Edits to a minibinder against a Xenorhabdus bovienii AMP-binding protein

The target is an AMP-binding protein from Xenorhabdus bovienii, possibly a single domain of it.

Target sequence: QASPLSARDRVLQFTAVAFDTAVSEIFPTLAAGATLILRPTHLHIPDTEFNAFLQEQRITVLDVPTAFWHLWVQELAAGRCSFSRYLRTVTV

Starting binder: MSKITYIRKFKMKYKNKNGKEKEFEINLEKTKDADSSFKDEIKNIAINVVPLTKDPKEAKEIYEDILDIPKEKFIKQIEKEIKKLN

This is the structural model for those sequences.
């Protein structure tokens, strides 16, 4: 069971480029007093740099598109990456 | 130590459900590595709300109010201010 968002959360907004289409998704983060982190546009695949970003920015929560998740699972299963220790919730 | 943070803050004013004028601040932060020689290296943009009150009950009310404010105006202002971080 995932805990509700709190002020301690750092939530990665995956659709940073299309900010106006993500309106209803960012407000719960802001209303919880949490920090919203916009995804840099170059971090669009679940490679080493993306996983390092999650750790560097201490991302606790993120919602990812299904296609991205499938690629990420392949990287995890192959042992090429692991989840950041800060990550508590991934929603697909 | 090796990071530079650029900060931009702006106030948002709104009326709560009782018609009372209230405000909060949006904090925007952009971080890059200080030891990078490349000026356009971007690490992230972080956004959070600062309720501008020391009263915990008022702060909670302001956070709750955010779910009900007119979202289009709010988002357009945030987008405008983010562009100024570049």
């Amino acid at each position: 069971q995932a805990s509700p968002l709190s002020a301690r959360d750092r939530v990665l907004q995956f659709t940073a480029v299309a900010f106006d289409t993500a309106v209803s998704e960012i407000f719960p983060t802001l209303a919880a007093g949490a920090t919203l982190i916009l995804r840099p546009t170059h971090l669009h695949i679940p490679d080493t740099e993306f996983n390092a970003f999650l750790q560097e920015q201490r991302i606790t929560v993120l919602d990812v598109p299904t296609a991205f998740w499938h690629l990420w699972v392949q990287e995890l299963a192959a042992g090429r990456c692991s989840f950041s220790r800060y990550l508590r919730t991934v929603t697909v | 130590m090796s990071k530079i943070t650029y900060i931009r803050k702006f106030k948002m004013k709104y009326k709560n459900k009782n018609g009372k004028e209230k405000e909060f601040e949006i904090n925007l932060e952009k971080t890059k590595d200080a030891d990078s020689s490349f000026k356009d290296e971007i690490k992230n943009i972080a956004i959070n709300v600062v309720p501008l009150t020391k009263d915990p009950k008022e702060a909670k009310e302001i956070y709750e109010d955010i779910l009900d404010i007119p979202k289009e105006k709010f988002i357009k202002q945030i987008e405008k201010e983010i562009k100024k971080l570049n």

Every structure and outcome here comes from computational prediction of the binding interface, and none has been measured.

Round 1. I'd call Y63N a predicted loser against the starting design, which is our first reference. In the binder's first helix, Y63 lies against target A31 and G33, whose minimal side chains let a flat ring approach closely. Asparagine reaches only A31, and binder I69 also loses target F27. A short amide is probably poor cover for this shallow patch, and tyrosine stays.

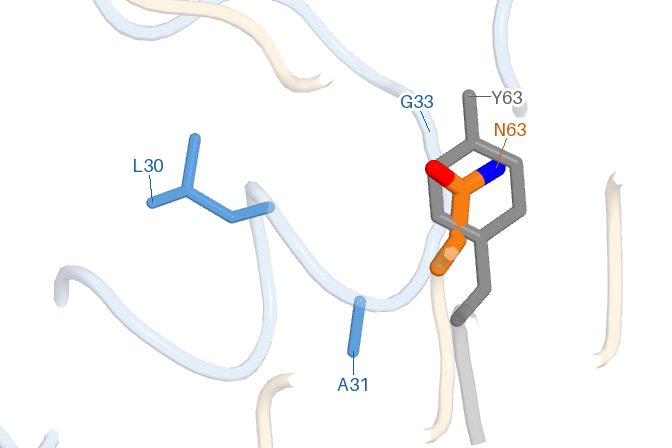
Y63N beside target L30, A31 and G33, with the old side chain gray, the new one orange and target residues blue. Throughout, dashed lines are the polar contacts of just the one model drawn; the text follows the consensus of the predictions, so the two can differ.

Round 2. With N44D, I45T and I47F together, predicted binding suffers. All sit in the binder's third strand, whose backbone hydrogen bonds to target L36 and L38 survive. N44 rests on target F53 and Q57 and hydrogen-bonds to Q57, whereas aspartate loses Q57 and only grazes F53. T45 still meets target L38, and F47 trades target F19 for L30. A charge beside the F53 ring may be costly, but I can't separate the edits, and none is kept.

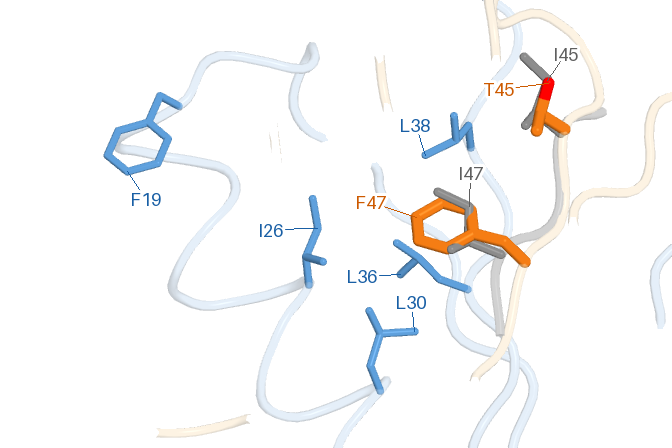
I47F and I45T with target F19, I26, L30, L36 and L38.

Round 3. Following K71V, F74W and E79S, the binder is predicted to hold the target much less tightly. These edits fall in its second helix. K71 spans target V23 and F27, while valine reaches only F27. F74 sits against target F27 and L30, but tryptophan finds no stable contact. Serine gives up the hydrogen bond from E79 to the target's D20 backbone and only brushes F19, which binder I82 now meets. Thinner coverage of the hydrophobic target helix is my likeliest explanation, and the set is dropped.

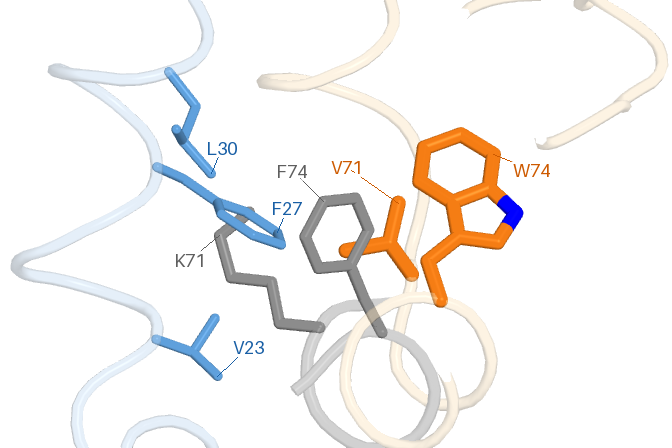
K71V and F74W with target V23, F27 and L30.

Round 4. Taken alone, Y63I may well bind far less tightly than the reference, according to the prediction. The complex can no longer be placed reliably, so there are no new contacts to read. Isoleucine is hydrophobic, but it is branched and shorter than tyrosine. Together with Y63N, this suggests that target A31 and G33 suit a broad, flat side chain, and Y63 remains.

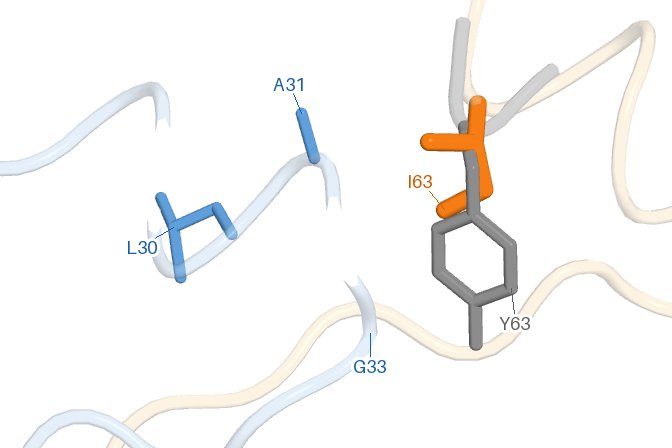
Y63I near target L30, A31 and G33.

Round 5. The modelled interaction of the K43Y, I66L and I75F variant loses strength against the reference. Binder position 43, in the third strand, only skims target P40 and F53 with either side chain. In the first helix, L66 meets target L30 in place of F27 and A31. In the second, F75 keeps the same target partners as isoleucine: F19, V23, I26 and F27. The shift at 66 or the extra bulk at 75 could be responsible, but the contacts don't settle it. The reference stands.

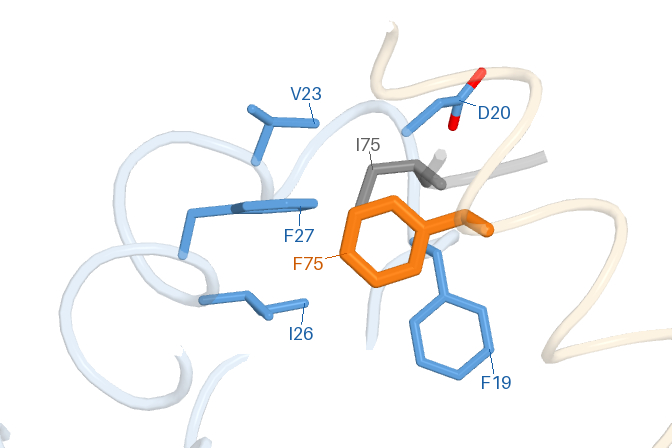
I75F with target F19, D20, V23, I26 and F27.

Round 6. The I47L variant should, by prediction, bind about as well as the reference. Leucine preserves the backbone hydrogen bond to target L36 and the side-chain contacts with L36 and L38. It lets go of target F19, and binder I66 loses target F27, at little apparent cost. Either aliphatic shape seems to suit this pair of leucines, but with nothing gained, I47 stays.

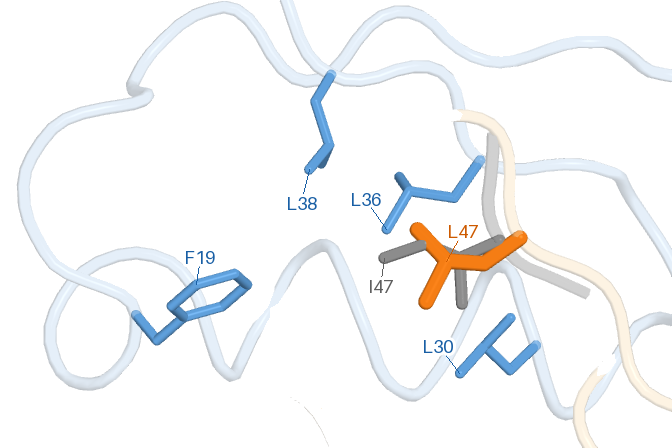
I47L with target F19, L30, L36 and L38.

Round 7. I'd call I45M, I47M and V49S together a heavy loser for predicted binding. In the reference, binder I45 and I47 pair with the target strand at L38 and L36, and V49 touches target L30. The variant has no trustworthy docking arrangement. Its edits all remove beta-branched residues, which favor strands, and serine also removes hydrophobic surface. Since leucine is tolerated at 47, I suspect a cumulative effect or trouble at 45 or 49. None carries forward.

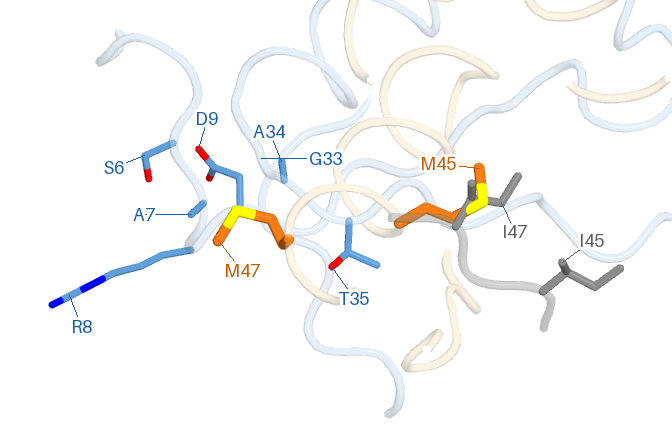
I47M and I45M, with the variant overlaid on the earlier design's pose, near target residues including G33, A34 and T35.

Round 8. As for I66N, K71V and E79I, predicted binding suffers badly. The original helical residues meet the target at F27 and A31 (I66), V23 and F27 (K71), and F19 and the D20 backbone (E79). The model cannot settle on a bound position for the variant. A polar amide beside F27, a shorter reach at 71 and the loss of a hydrogen-bond acceptor at 79 could each contribute. K71V also appears in round 3, but never alone. The reference is unchanged.

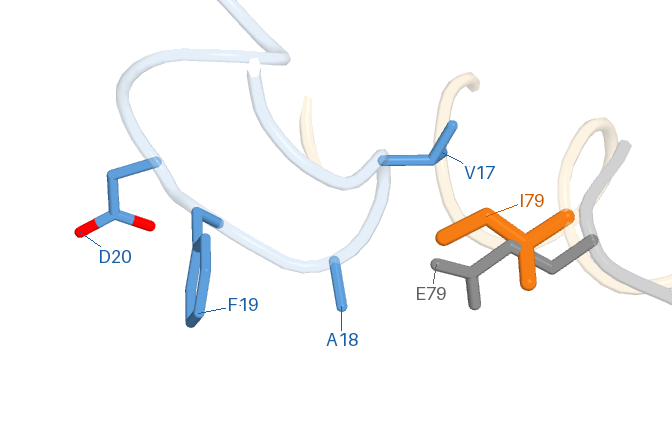
E79I near target V17, A18, F19 and D20.

Round 9. Following I45W, A46I and V49I, the binder is expected to bind far more weakly. Each edit enlarges a third-strand side chain: I45 lies against target L38, A46 just grazes target T35, L36 and I37, and V49 meets target L30. The variant's placement is too uncertain to interpret. The closely paired strands may lack room for the added bulk, and the edits are discarded.

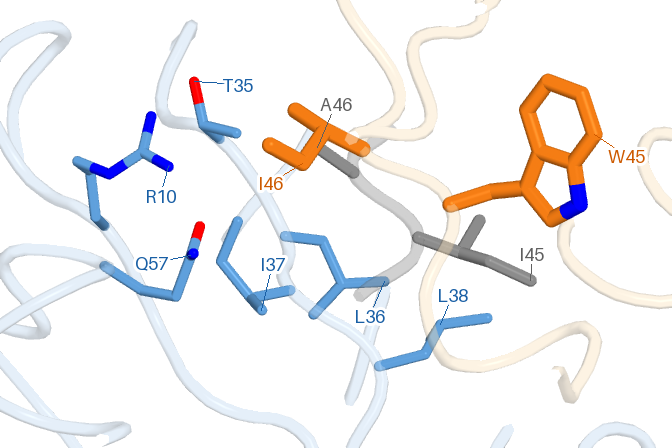
A46I and I45W, with the variant overlaid on the earlier design's pose, near target residues including T35, L36, I37 and L38.

Round 10. Taken alone, V49W is predicted to bind much less tightly than the reference. Valine makes a compact hydrophobic contact with target L30, whereas the tryptophan variant yields no dependable complex. This time the loss belongs to one position. I infer that the large indole fits poorly here, either against the target or within the binder's own fold, so V49 stays.

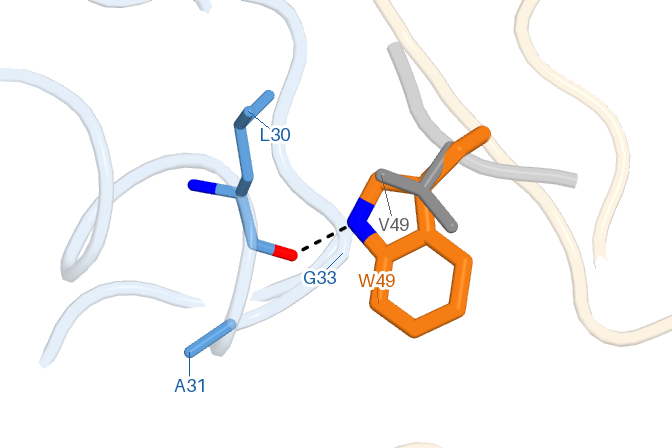
V49W near target L30, A31 and G33.

Round 11. The modelled interaction of the F38Y, E41P and K43E variant gains strength over the reference. Binder loop position 38 has no persistent target contact before or after. P41, in the same loop, now brushes target H42, and E43 grazes target P40, where lysine grazed both P40 and F53. Binder I69 loses target F27, as in several weaker variants, so that contact looks dispensable. These changes don't explain the gain, though proline might help by stiffening the approach to the third strand. All three edits enter the new reference.

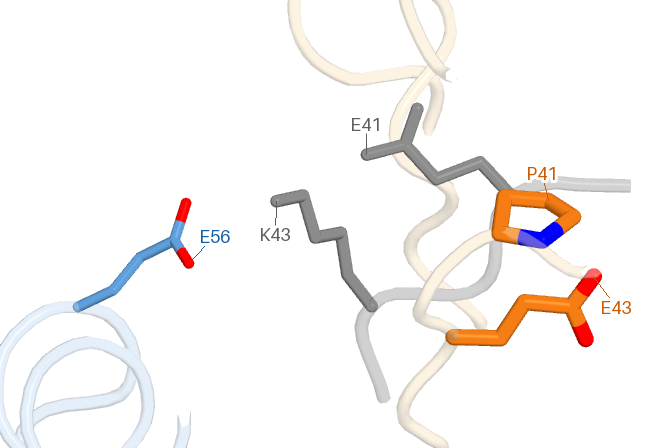
K43E and E41P with target E56.

Round 12. The N44E, I47G and P51S variant should bind far less tightly than the new reference, the prediction says. Binder N44 now contacts target P40, F53 and Q57, I47 lies against target L36 and L38, and loop residue P51 has no regular partner. No credible bound arrangement emerges for the variant. Glycine removes the side chain at 47 and may loosen the strand, while glutamate brings charge toward a largely nonpolar patch. Either could matter, and the set is dropped.

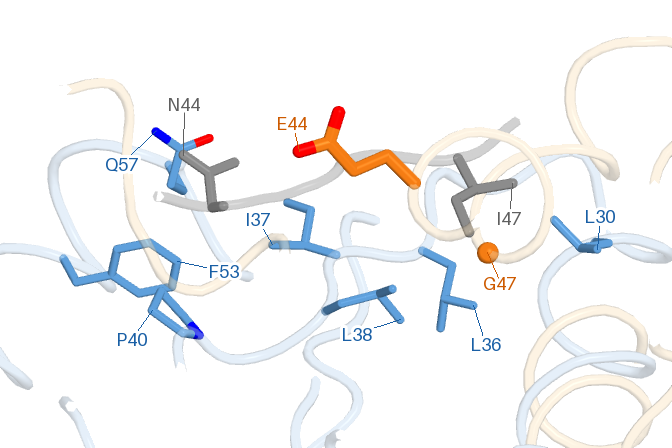
I47G and N44E, with the variant overlaid on the earlier design's pose, near target residues including L36, L38, F53 and Q57.

Round 13. I'd call N44F a winner for predicted binding. Phenylalanine gives up asparagine's hydrogen bond to target Q57, but keeps contact with P40, F53 and Q57 and adds I37. Covering this mostly hydrophobic patch with a nonpolar side chain seems to be worth more than the hydrogen bond. That reading also fits the weaker variants with an acid at 44, although they carry other edits. F44 joins the reference.

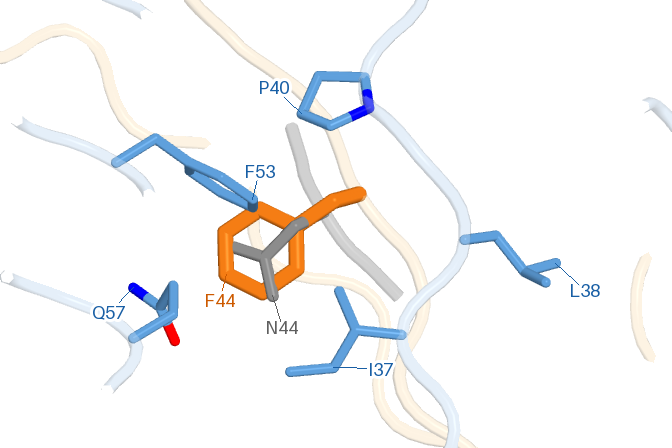
N44F with target I37, L38, P40, F53 and Q57.

Round 14. With Y38E, predicted binding is essentially unaffected. In the current reference, binder Y38 leans on target E49. Glutamate makes no lasting target contact, as one might expect of an acid near another acid, while binder L67 picks up target F27. The ring's contact appears to contribute little, or its loss is offset elsewhere. Y38 is retained.

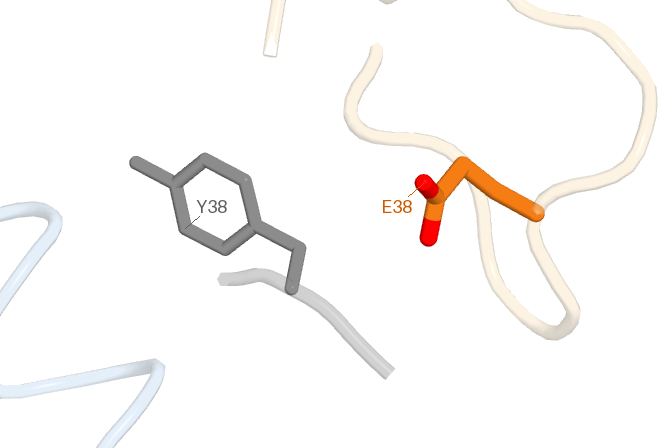
Y38E, with the old binder overlaid on the new pose and no target residue near enough to draw.

Round 15. Following Y38F, the binder is expected to bind about as tightly as the reference. Restoring the original phenylalanine keeps the contact with target E49 and adds target E56. The hydroxyl therefore seems unimportant here, which hints that the gain in round 11 owes more to E41P or K43E, though neither is tested alone. Tyrosine stays.

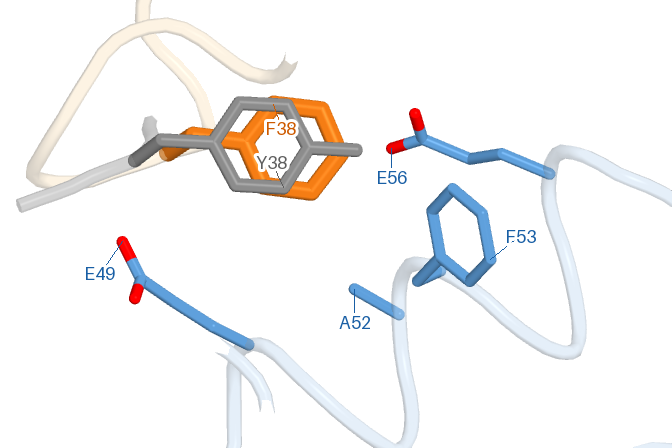
Y38F with target E49, A52, F53 and E56.

Round 16. Taken alone, D33N may well match the reference in predicted binding. D33, in the binder's second strand, sits close to the like charge of target E56. Asparagine removes that pairing and makes only glancing contact with E56, which binder Y38 now also meets. The repulsion is presumably mild, perhaps screened by solvent, and D33 is left in place.

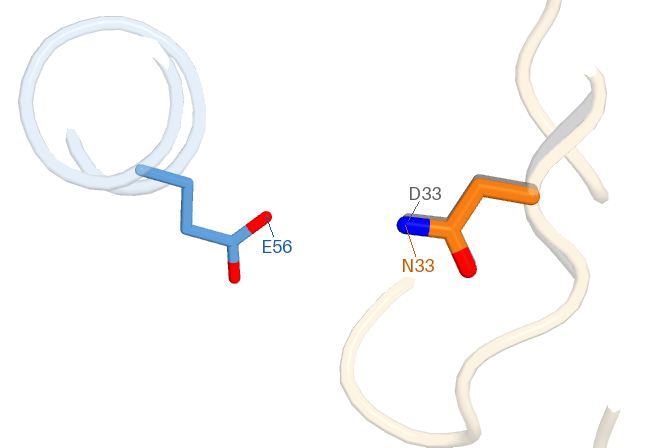
D33N beside target E56.

Round 17. The modelled interaction of the F44V variant keeps roughly the strength of the reference. Valine still rests on target F53 and Q57 but no longer reaches I37 or P40. The benefit at binder position 44 therefore seems to come from nonpolar character at F53 and Q57 more than from an aromatic ring or its reach. F44 is kept.

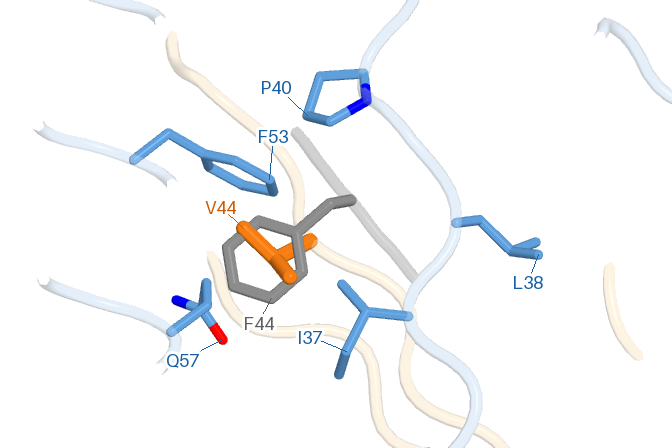
F44V with target I37, L38, P40, F53 and Q57.

The best design overall is the round 13 reference, carrying F38Y, E41P, K43E and N44F. It is predicted to bind far better than the starting design, and its interface is modelled with confidence.

Final binder: MSKITYIRKFKMKYKNKNGKEKEFEINLEKTKDADSSYKDPIEFIAINVVPLTKDPKEAKEIYEDILDIPKEKFIKQIEKEIKKLN

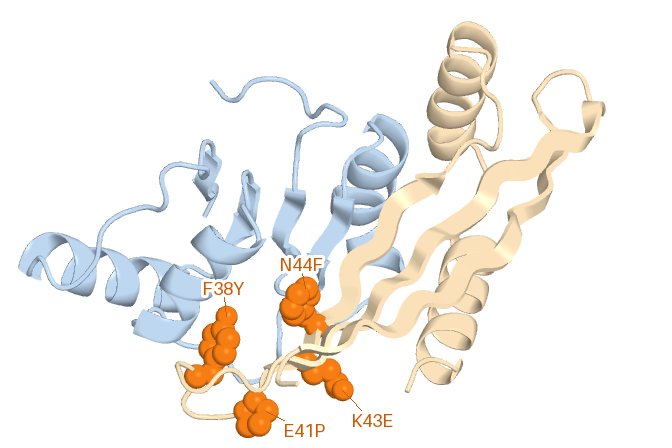
The final complex, with the target pale blue, the binder pale orange and side chains that differ from the start as orange spheres.

For this target, the predictions favor a binder strand that pairs with the target's backbone at L36 and L38 and presents moderately sized hydrophobic side chains. That means isoleucine at binder position 45, isoleucine or leucine at 47, and valine at 49 against target L30. At 44, phenylalanine or valine suits target F53 and Q57, and the hydrogen bond there is expendable.

They also favor nonpolar cover for the target's helical face around F27. In the final design, binder I69, F74, I75 and the long side chain of K71 surround that ring, while I66 and L67 meet target A31. Most of these are tested only in groups or not at all. The evidence is more direct for binder Y63, whose ring over target A31 and G33 outperforms both asparagine and isoleucine. P41 and E43 are worth keeping together, while binder positions 33 and 38 tolerate the changes tried.

The predictions argue against tryptophan at binder position 49 and against the smaller, non-aromatic replacements tried at 63. Less certainly, because the edits come in groups, they disfavor acids at 44, glycine at 47, added bulk along the pairing strand, and short or polar replacements facing target F27.